Q: A phenylalanine flanked by arginines marks this site on a Peptidase S24/S26A/S26B/S26C domain-containing protein from an Acidobacteriota bacterium.

The target sequence is: MTESIDATTMIIDLLGRGHAVRFRAAGDSMHPLVRDNDYLHVEPAAKLRIRRGDVVLTLAPRGLTAHRVMNWDDATLVTRGDNQRLHDTPVVRAHVLGVVTHAERNGSRRRVRRATLTLALRRAYARACLLLGAITSCFFGF

The starting binder, a 64-residue minibinder, is: MEKYSARREDGRLILTSPDGETYPLPLSEAVEDGPDRFVWYDPEARLAAIFDLSTGELTVEQVA

This is the structural model for those sequences.
């Protein structure tokens, strides 16, 4: 019998062994930070503590996605694309493959993993916008 | 980003990580896209794994 290997098994195995992978982004769900055809540098989930505001690579029914962690509980994470209004379907923690640390465009690298303070500032801004009644236009990407 | 060295061996492409671990890939399953690019597909997951021999980089992408 001919033994074959698929890309999904390869990715899971490499990340499980502690090796980072390079993922080519598609679409504009993370615009403007991540654009179509950017390369994302993904570190294994086991090597980093996942925090709110991290961009994580997840295995979802529609394939791999790289979206931002909005919240979590004991069993699942809720993610959302920066350029989207709605949260993704919750993802079981076992399906979180890695954390995006950098994005590469035309050979130039940009940090993607945000400091905890930066996330707090974004949340404060969003809260202020809601209180001022100009709510629908104040979220990034609306 | 991690870079792999590669060698051909008995119908396989043997990738070696910086840590010295080897990862054999079947060349019979690869699509060769030029002299330095090898592509393995997963149609069920709509993924491709692409190895570039000239850079030593392994990249994964979502395919349509």
């Amino acid at each position: 019998m001919t033994e074959s290997i698929d890309a999904t098994t390869m990715i899971i195995d490499l990340l499980g062994r502690g090796h980072a992978v390079r993922f080519r982004a598609a679409g504009d769900s993370m615009h403007p930070l991540v654009r179509d055809n950017d390369y994302l540098h993904v570190e294994p989930a086991a090597k980093l503590r996942i925090r709110r505001g991290d961009v994580v690579l997840t295995l979802a029914p529609r394939g791999l996605t790289a979206h931002r962690v909005m919240n979590w509980d004991d069993a699942t994470l809720v993610t959302r694309g920066d350029n989207q209004r709605l949260h993704d379907t919750p993802v079981v923690r076992a399906h979180v493959l890695g954390v995006v640390t950098h994005a590469e465009r035309n050979g130039s690298r940009r940090r993607v993993r945000r400091a905890t303070l930066t996330l707090a500032l974004r949340r404060a801004y969003a809260r202020a916008c809601l209180l001022l009644g100009a709510i629908t236009s104040c979220f990034f990407g609306f | 980003m991690e870079k792999y060295s590669a060698r051909r061996e008995d119908g396989r492409l043997i990738l070696t990580s910086p840590d010295g671990e080897t990862y054999p890939l079947p060349l019979s399953e690869a699509v060769e896209d030029g002299p330095d690019r090898f592509v393995w597909y997963d149609p069920e997951a709509r993924l491709a794994a692409i190895f570039d021999l000239s850079t030593g980089e392994l990249t994964v992408e979502q395919v349509a």

How do they meet?

A: The binder's last strand pairs with the target strand carrying that phenylalanine, Phe23, while other binder strands cover the target helix bearing Met10 and Ile11. Every gain, loss and neutral effect here is a computational estimate, as is every structure. Each step is compared with the working design, the best so far.

Q: What does A48V do, in the binder's sixth strand?

A: It ranks about the same, so Ala48 stays. Alanine only grazes the target's Ala7, and the bulkier valine finds no more to pack against.

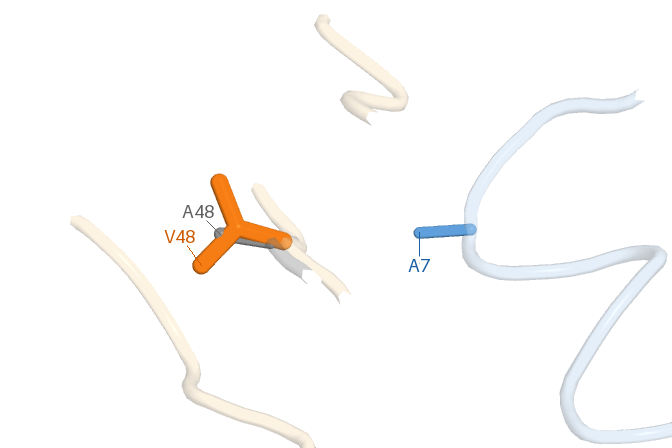
A48V beside target Ala7, with the old side chain in gray, the new one in orange and target residues in blue. In every panel, a dashed line is a polar contact in that particular model; the discussion ignores those that don't recur across predictions.

Q: And E2S, near the binder's N-terminus?

A: The change is computed to be neutral and is left out. Glutamate hydrogen-bonds to and rests against the target's His19, whereas serine just brushes target Ala20. A salt bridge also appears between binder Arg12 and target Glu3, with no net benefit.

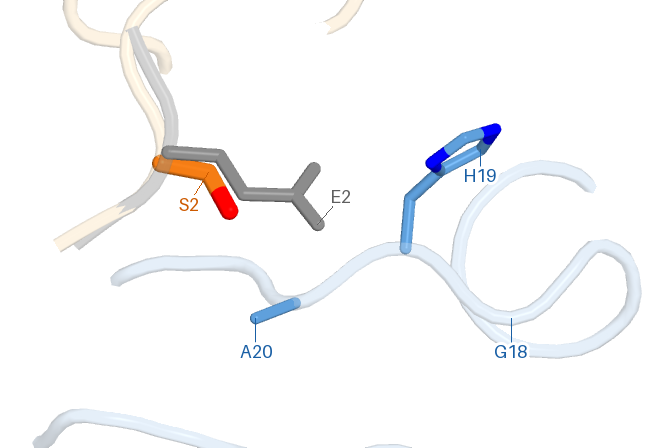
E2S with target Gly18, His19 and Ala20.

Q: How does L47N fare in the sixth strand?

A: It ranks level with the working design, which keeps leucine. Leu47 packs against the target's Thr8 and Leu64, while asparagine hydrogen-bonds to Thr8 instead, and binder Asp42 slips off target Ala7. The polar contact may roughly repay the lost packing.

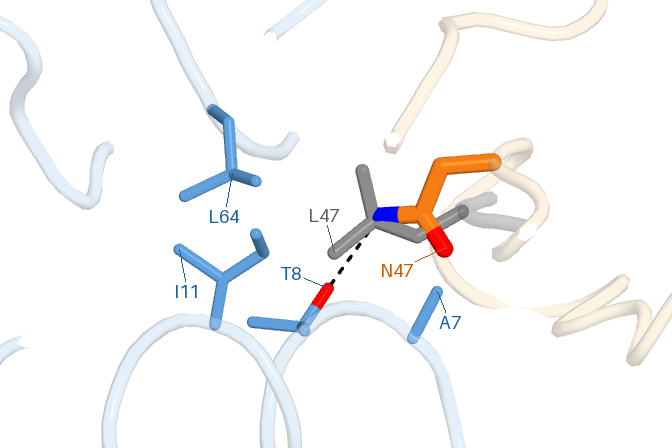
L47N among target Ala7, Thr8, Ile11 and Leu64.

Q: What about T59Y, in the binder's last strand?

A: It is expected to hurt and is dropped. Threonine hydrogen-bonds to the target's Arg22 and nestles against Arg22 and Tyr39. With tyrosine, no reliable complex is predicted, so it is only an inference that the ring suits this spot poorly.

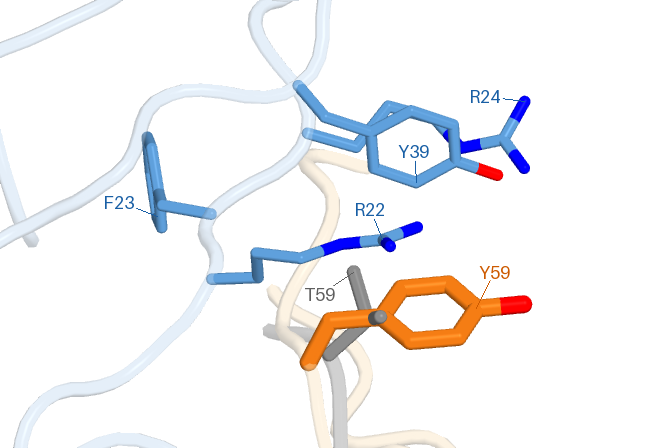
T59Y near target Arg22, Phe23, Arg24 and Tyr39.

Q: Further along that strand, what comes of Q62R?

A: It ranks worse, and glutamine remains. Gln62 hydrogen-bonds to the backbone of the target's Leu64, but the arginine variant has no dependable placement. A positive charge may be unwelcome among the largely nonpolar target side chains nearby.

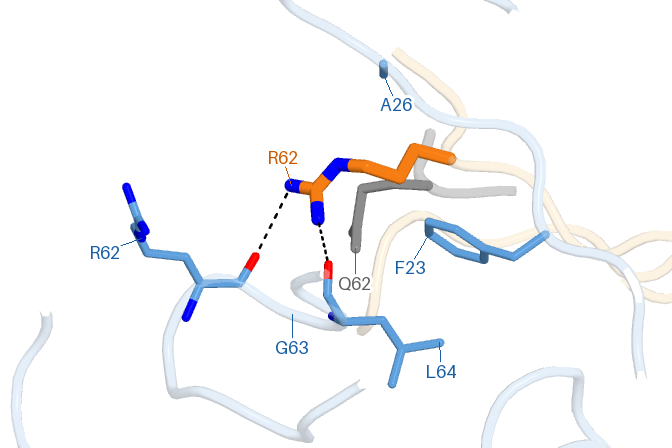
Q62R with target Phe23, Ala26, Arg62, Gly63 and Leu64.

Q: What happens with E2N?

A: No real effect on affinity is expected, and Glu2 stays. Asparagine gives up the hydrogen bond to the target's His19 and hardly reaches it, while binder Asp42 loses its packing on target Ala7. Together with the serine result, this suggests that the His19 bond is dispensable.

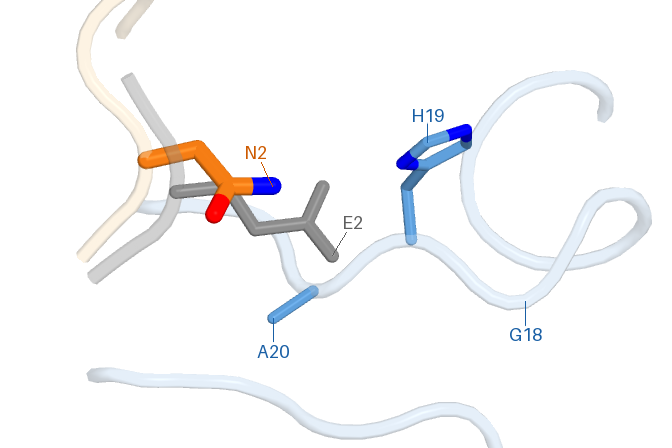
E2N with target Gly18, His19 and Ala20.

Q: And V60E, in the last strand?

A: That underperforms in silico and is discarded. Valine packs against the target's Ile11 and Phe23, while its backbone pairs with target Arg22 and Arg24. Glutamate leaves the binding mode uncertain, plausibly because it would bury a charge in a hydrophobic patch.

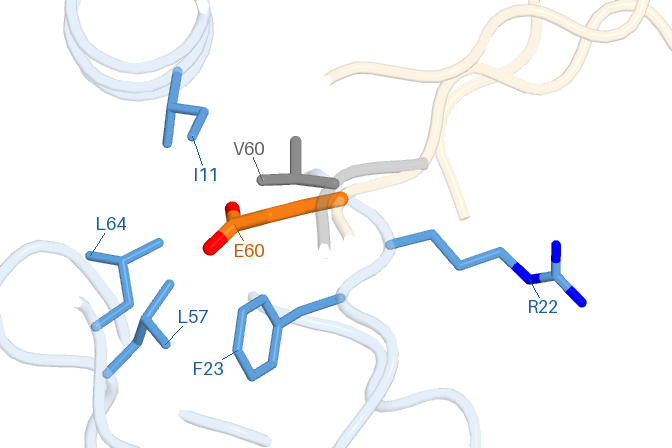
V60E laid onto the earlier design's pose, with target Ile11, Arg22, Phe23, Leu57 and Leu64.

Q: How does T59S compare?

A: It ranks worse, so threonine is retained. Serine has a hydroxyl that could in principle bond to the target's Arg22, yet no trustworthy pose emerges. Since tyrosine also fares poorly, threonine's compact, branched shape may be what counts, favoring a strand and fitting against target Arg22 and Tyr39.

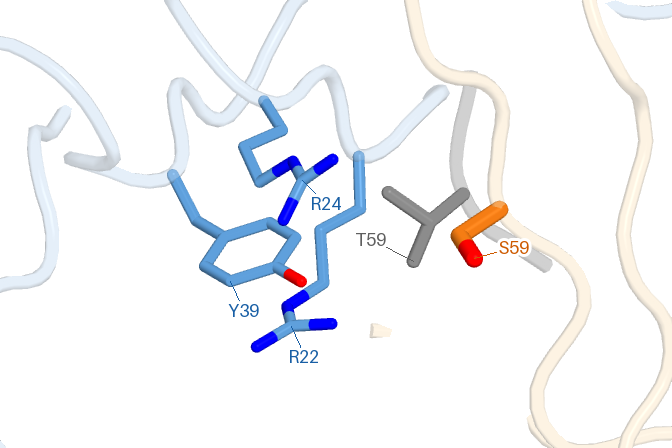
T59S near target Arg22, Arg24 and Tyr39.

Q: What does A45V do, in the loop before the sixth strand?

A: It ranks far better and joins the working design. Alanine skims the target's Thr8 and Gly63, whereas valine packs against target Leu59.

The wider interface shifts too. Binder Tyr4 and Leu15 settle on target Leu14 and Met10 respectively, and binder Arg12 hydrogen-bonds to the backbone of target Thr2. Binder Pro26, Glu29 and Asp42 lose their packing on target Ile5, Ser4 and Asp6. The gain may reflect this reseating as well as valine's added nonpolar surface.

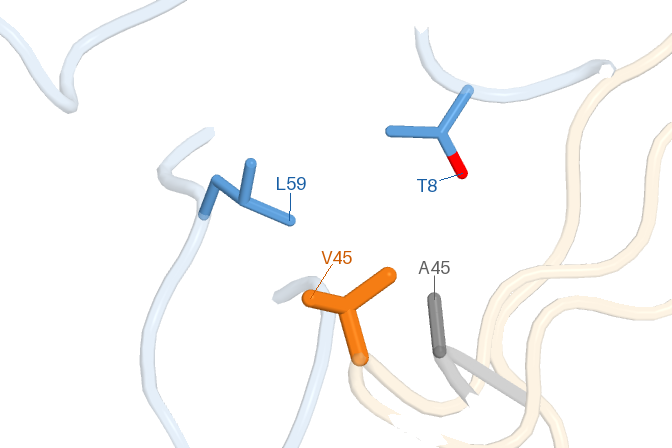
A45V with target Thr8 and Leu59.

Q: What about P24N, in the binder's third strand?

A: It is computed to be unfavorable, and proline stays. Pro24 lies against the target's Thr2 and Ser4 and forms a backbone hydrogen bond with target Ile5. Asparagine keeps only that bond. Binder Arg12 also releases target Thr2, although binder Gln62 gains packing on target Gly63. The proline ring probably helps seat the target's N-terminal loop.

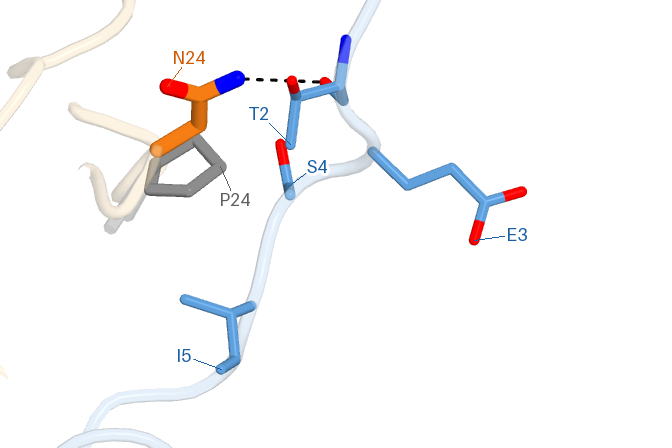
P24N along target Thr2, Glu3, Ser4 and Ile5.

Q: And R12S, in the second strand?

A: This is expected to reduce affinity and is not kept. Arginine's hydrogen bond to the backbone of target Thr2 disappears, and serine makes only glancing contact with Thr2 and Ser4. Binder Val45 also leaves target Leu59.

In exchange, binder Glu9 bonds to target Thr2, binder Pro24 and Gln62 pack on target Glu3 and Phe23, and binder Arg37 moves away from the like-charged target Arg24. With so much shifting, no single contact clearly explains the decline.

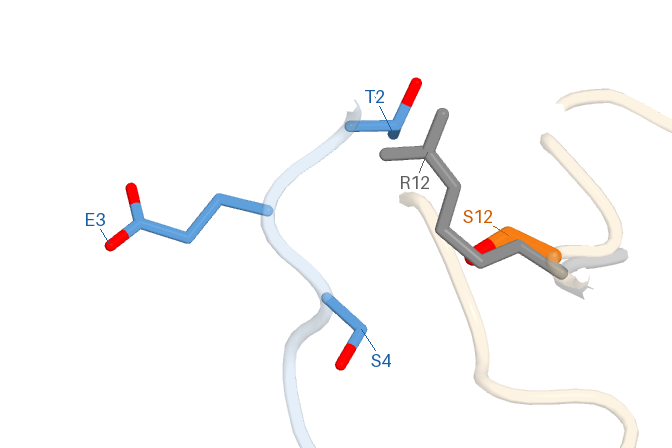
R12S beside target Thr2, Glu3 and Ser4.

Q: What is the effect of M1I, at the binder's N-terminus?

A: It ranks far worse, so methionine remains. Met1 stretches across the target's Ala20, Val21, Arg22 and His41, but with isoleucine the complex cannot be modelled convincingly. A flexible, unbranched chain may follow this surface better than a branched one.

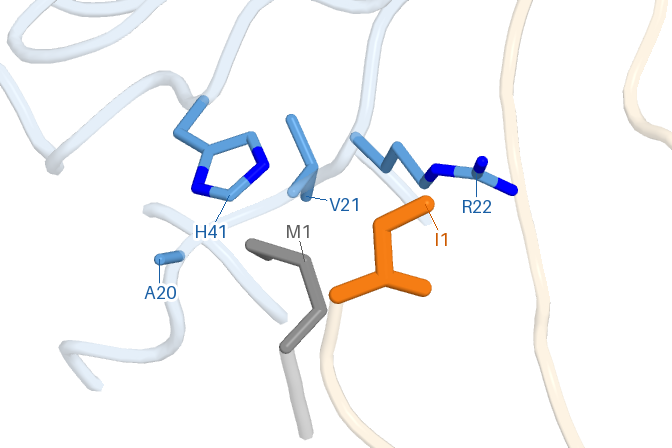
M1I laid onto the earlier design's pose, with target Ala20, Val21, Arg22 and His41.

Q: How does Q62F fare in the last strand?

A: It outperforms the working design in silico and is carried forward alongside A45V. Glutamine offers a hydrogen bond to the backbone of target Leu64. Phenylalanine instead fills a pocket lined by the target's Phe23, Arg24, Leu40, Leu57, Leu64, Thr65 and Ala66, and its backbone pairs with Arg24 and Ala26.

Binder Ala64 adds hydrogen bonds to target Ala26 and Ser29, and binder Val45 packs on target Gly63. Some packing is lost, that of binder Met1 on target Ala20 and His41 and of binder Thr59 on target Arg22. Burying the ring and lengthening the strand pairing probably outweigh those losses.

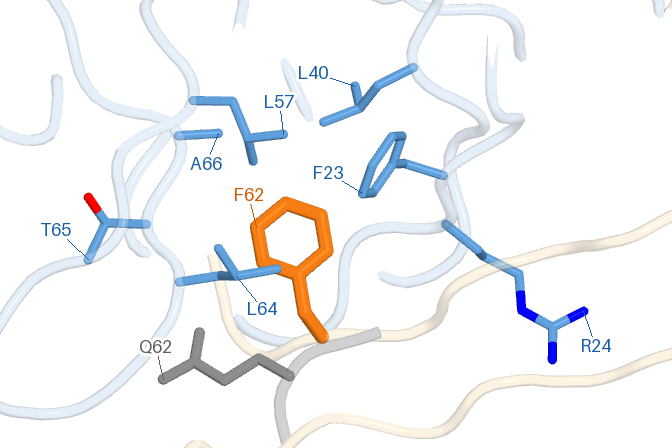
Q62F among target Phe23, Arg24, Leu40, Leu57, Leu64, Thr65 and Ala66.

Q: What does P26A do, in the third strand?

A: The ranking is essentially unchanged, and Pro26 stays. Proline rests on the target's Ser4, which alanine scarcely meets, and binder Leu15 comes off target Met10. Neither contact appears essential.

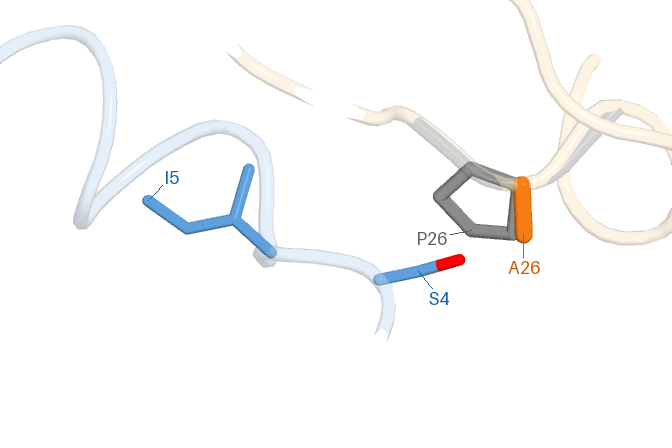
P26A beside target Ser4 and Ile5.

Q: And R8K, in the first strand?

A: It is computed to be neutral and is not adopted. Neither arginine nor lysine makes lasting contact with the target, and the positive charge is preserved.

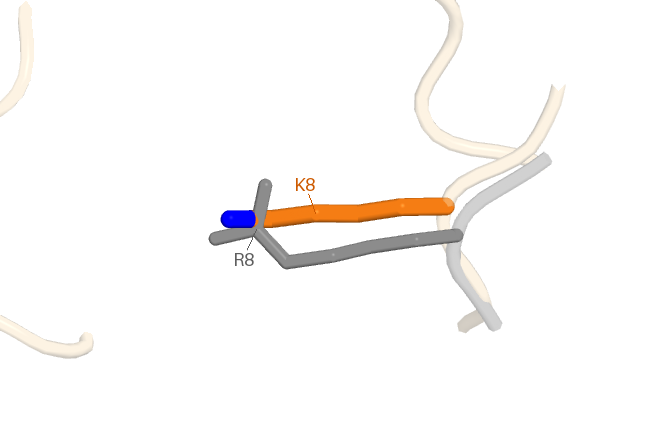
R8K, with no target residue close enough to be drawn.

Q: What about L53A, in the loop before the last strand?

A: It is expected to hurt badly and is rejected. Leu53 has no persistent contact with the target, yet alanine leaves the complex without a credible pose. Interface contacts do not explain this; the leucine may support the binder's own fold.

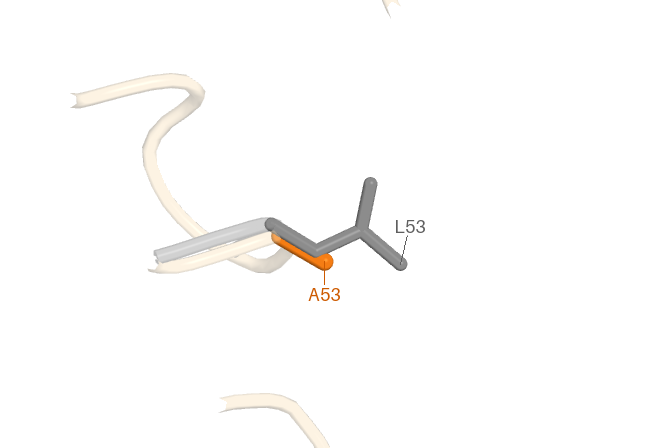
L53A laid onto the earlier design's pose, with no target residue close enough to be drawn.

Q: How does F62M compare?

A: It underperforms in silico, so phenylalanine holds its place. Methionine still touches the target's Phe23, Leu57, Leu64, Thr65 and Ala66 and keeps the backbone bond to Arg24. It loses the packing on target Arg24 and Leu40 and the backbone bond to Ala26, though binder Val45 gains a backbone bond with target Leu64. A broad, rigid ring seems to fill the pocket more completely.

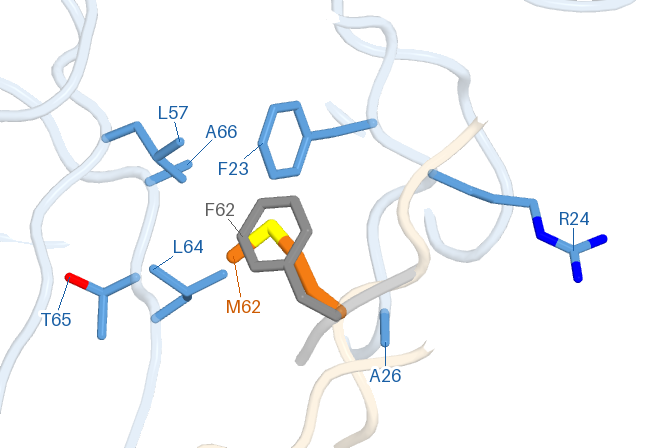
F62M among target Phe23, Arg24, Ala26, Leu57, Leu64, Thr65 and Ala66.

Q: What comes of R46K, in the sixth strand?

A: It is expected neither to help nor to hurt, and Arg46 stays. In the working design this arginine is only in marginal contact with the target's Arg62, and the same holds for lysine.

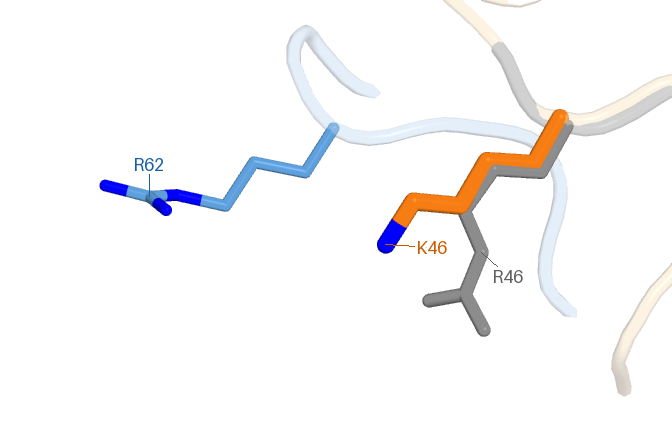
R46K beside target Arg62.

Q: And R12I, in the second strand?

A: It ranks about the same and is left out. Arginine now packs on the target's Thr2 and hydrogen-bonds to its backbone and to target Ser4, while isoleucine just grazes both. Binder Pro18 also leaves target His19, and binder Thr59 loses its bond to target Arg22.

Arginine's hydrogen bonds therefore look optional here. Isoleucine may supply bulk or strand preference that serine lacks, though the serine comparison predates Q62F.

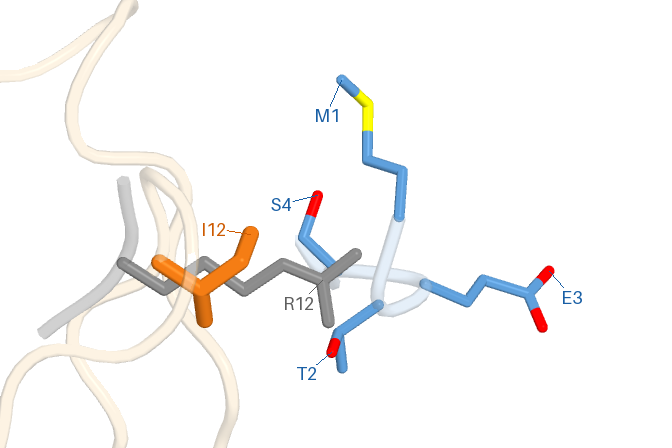
R12I with target Met1, Thr2, Glu3 and Ser4.

Q: Which design comes out best?

A: The one carrying A45V and Q62F, which ranks far better than the start and has a confidently predicted interface.

Its sequence is: MEKYSARREDGRLILTSPDGETYPLPLSEAVEDGPDRFVWYDPEVRLAAIFDLSTGELTVEFVA

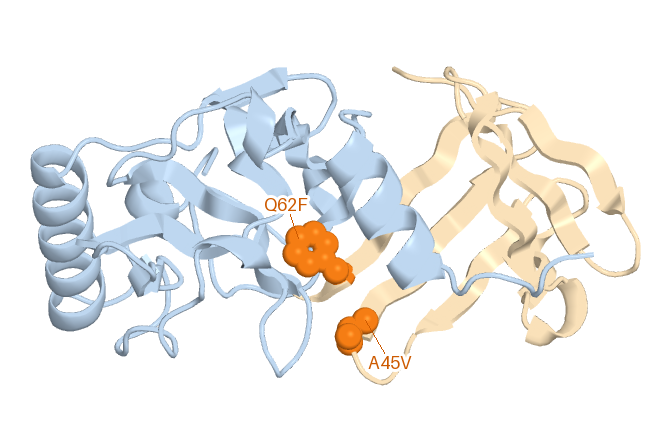
The whole final complex, with the target in pale blue, the binder in pale orange and side chains that differ from the start as orange spheres.

Q: What does this target want from a binder?

A: The predictions favor a binder strand paired with the target from Arg22 to Ala26. It carries compact, branched Thr59, nonpolar Val60 against target Ile11 and Phe23, and aromatic Phe62 in the adjoining pocket. They also favor valine over alanine at binder position 45, near target Leu59 and Gly63, along with flexible Met1 on the target's Arg22 and Pro24 against its N-terminal loop.

They disfavor glutamate at binder position 60, arginine or methionine at 62, tyrosine or serine at 59, asparagine at 24, serine at 12 and isoleucine at 1. Trimming binder Leu53 is also computed to be costly, although it sits outside the interface. Binder positions 2, 8, 26, 46, 47 and 48 tolerate the changes tried, with no predicted gain.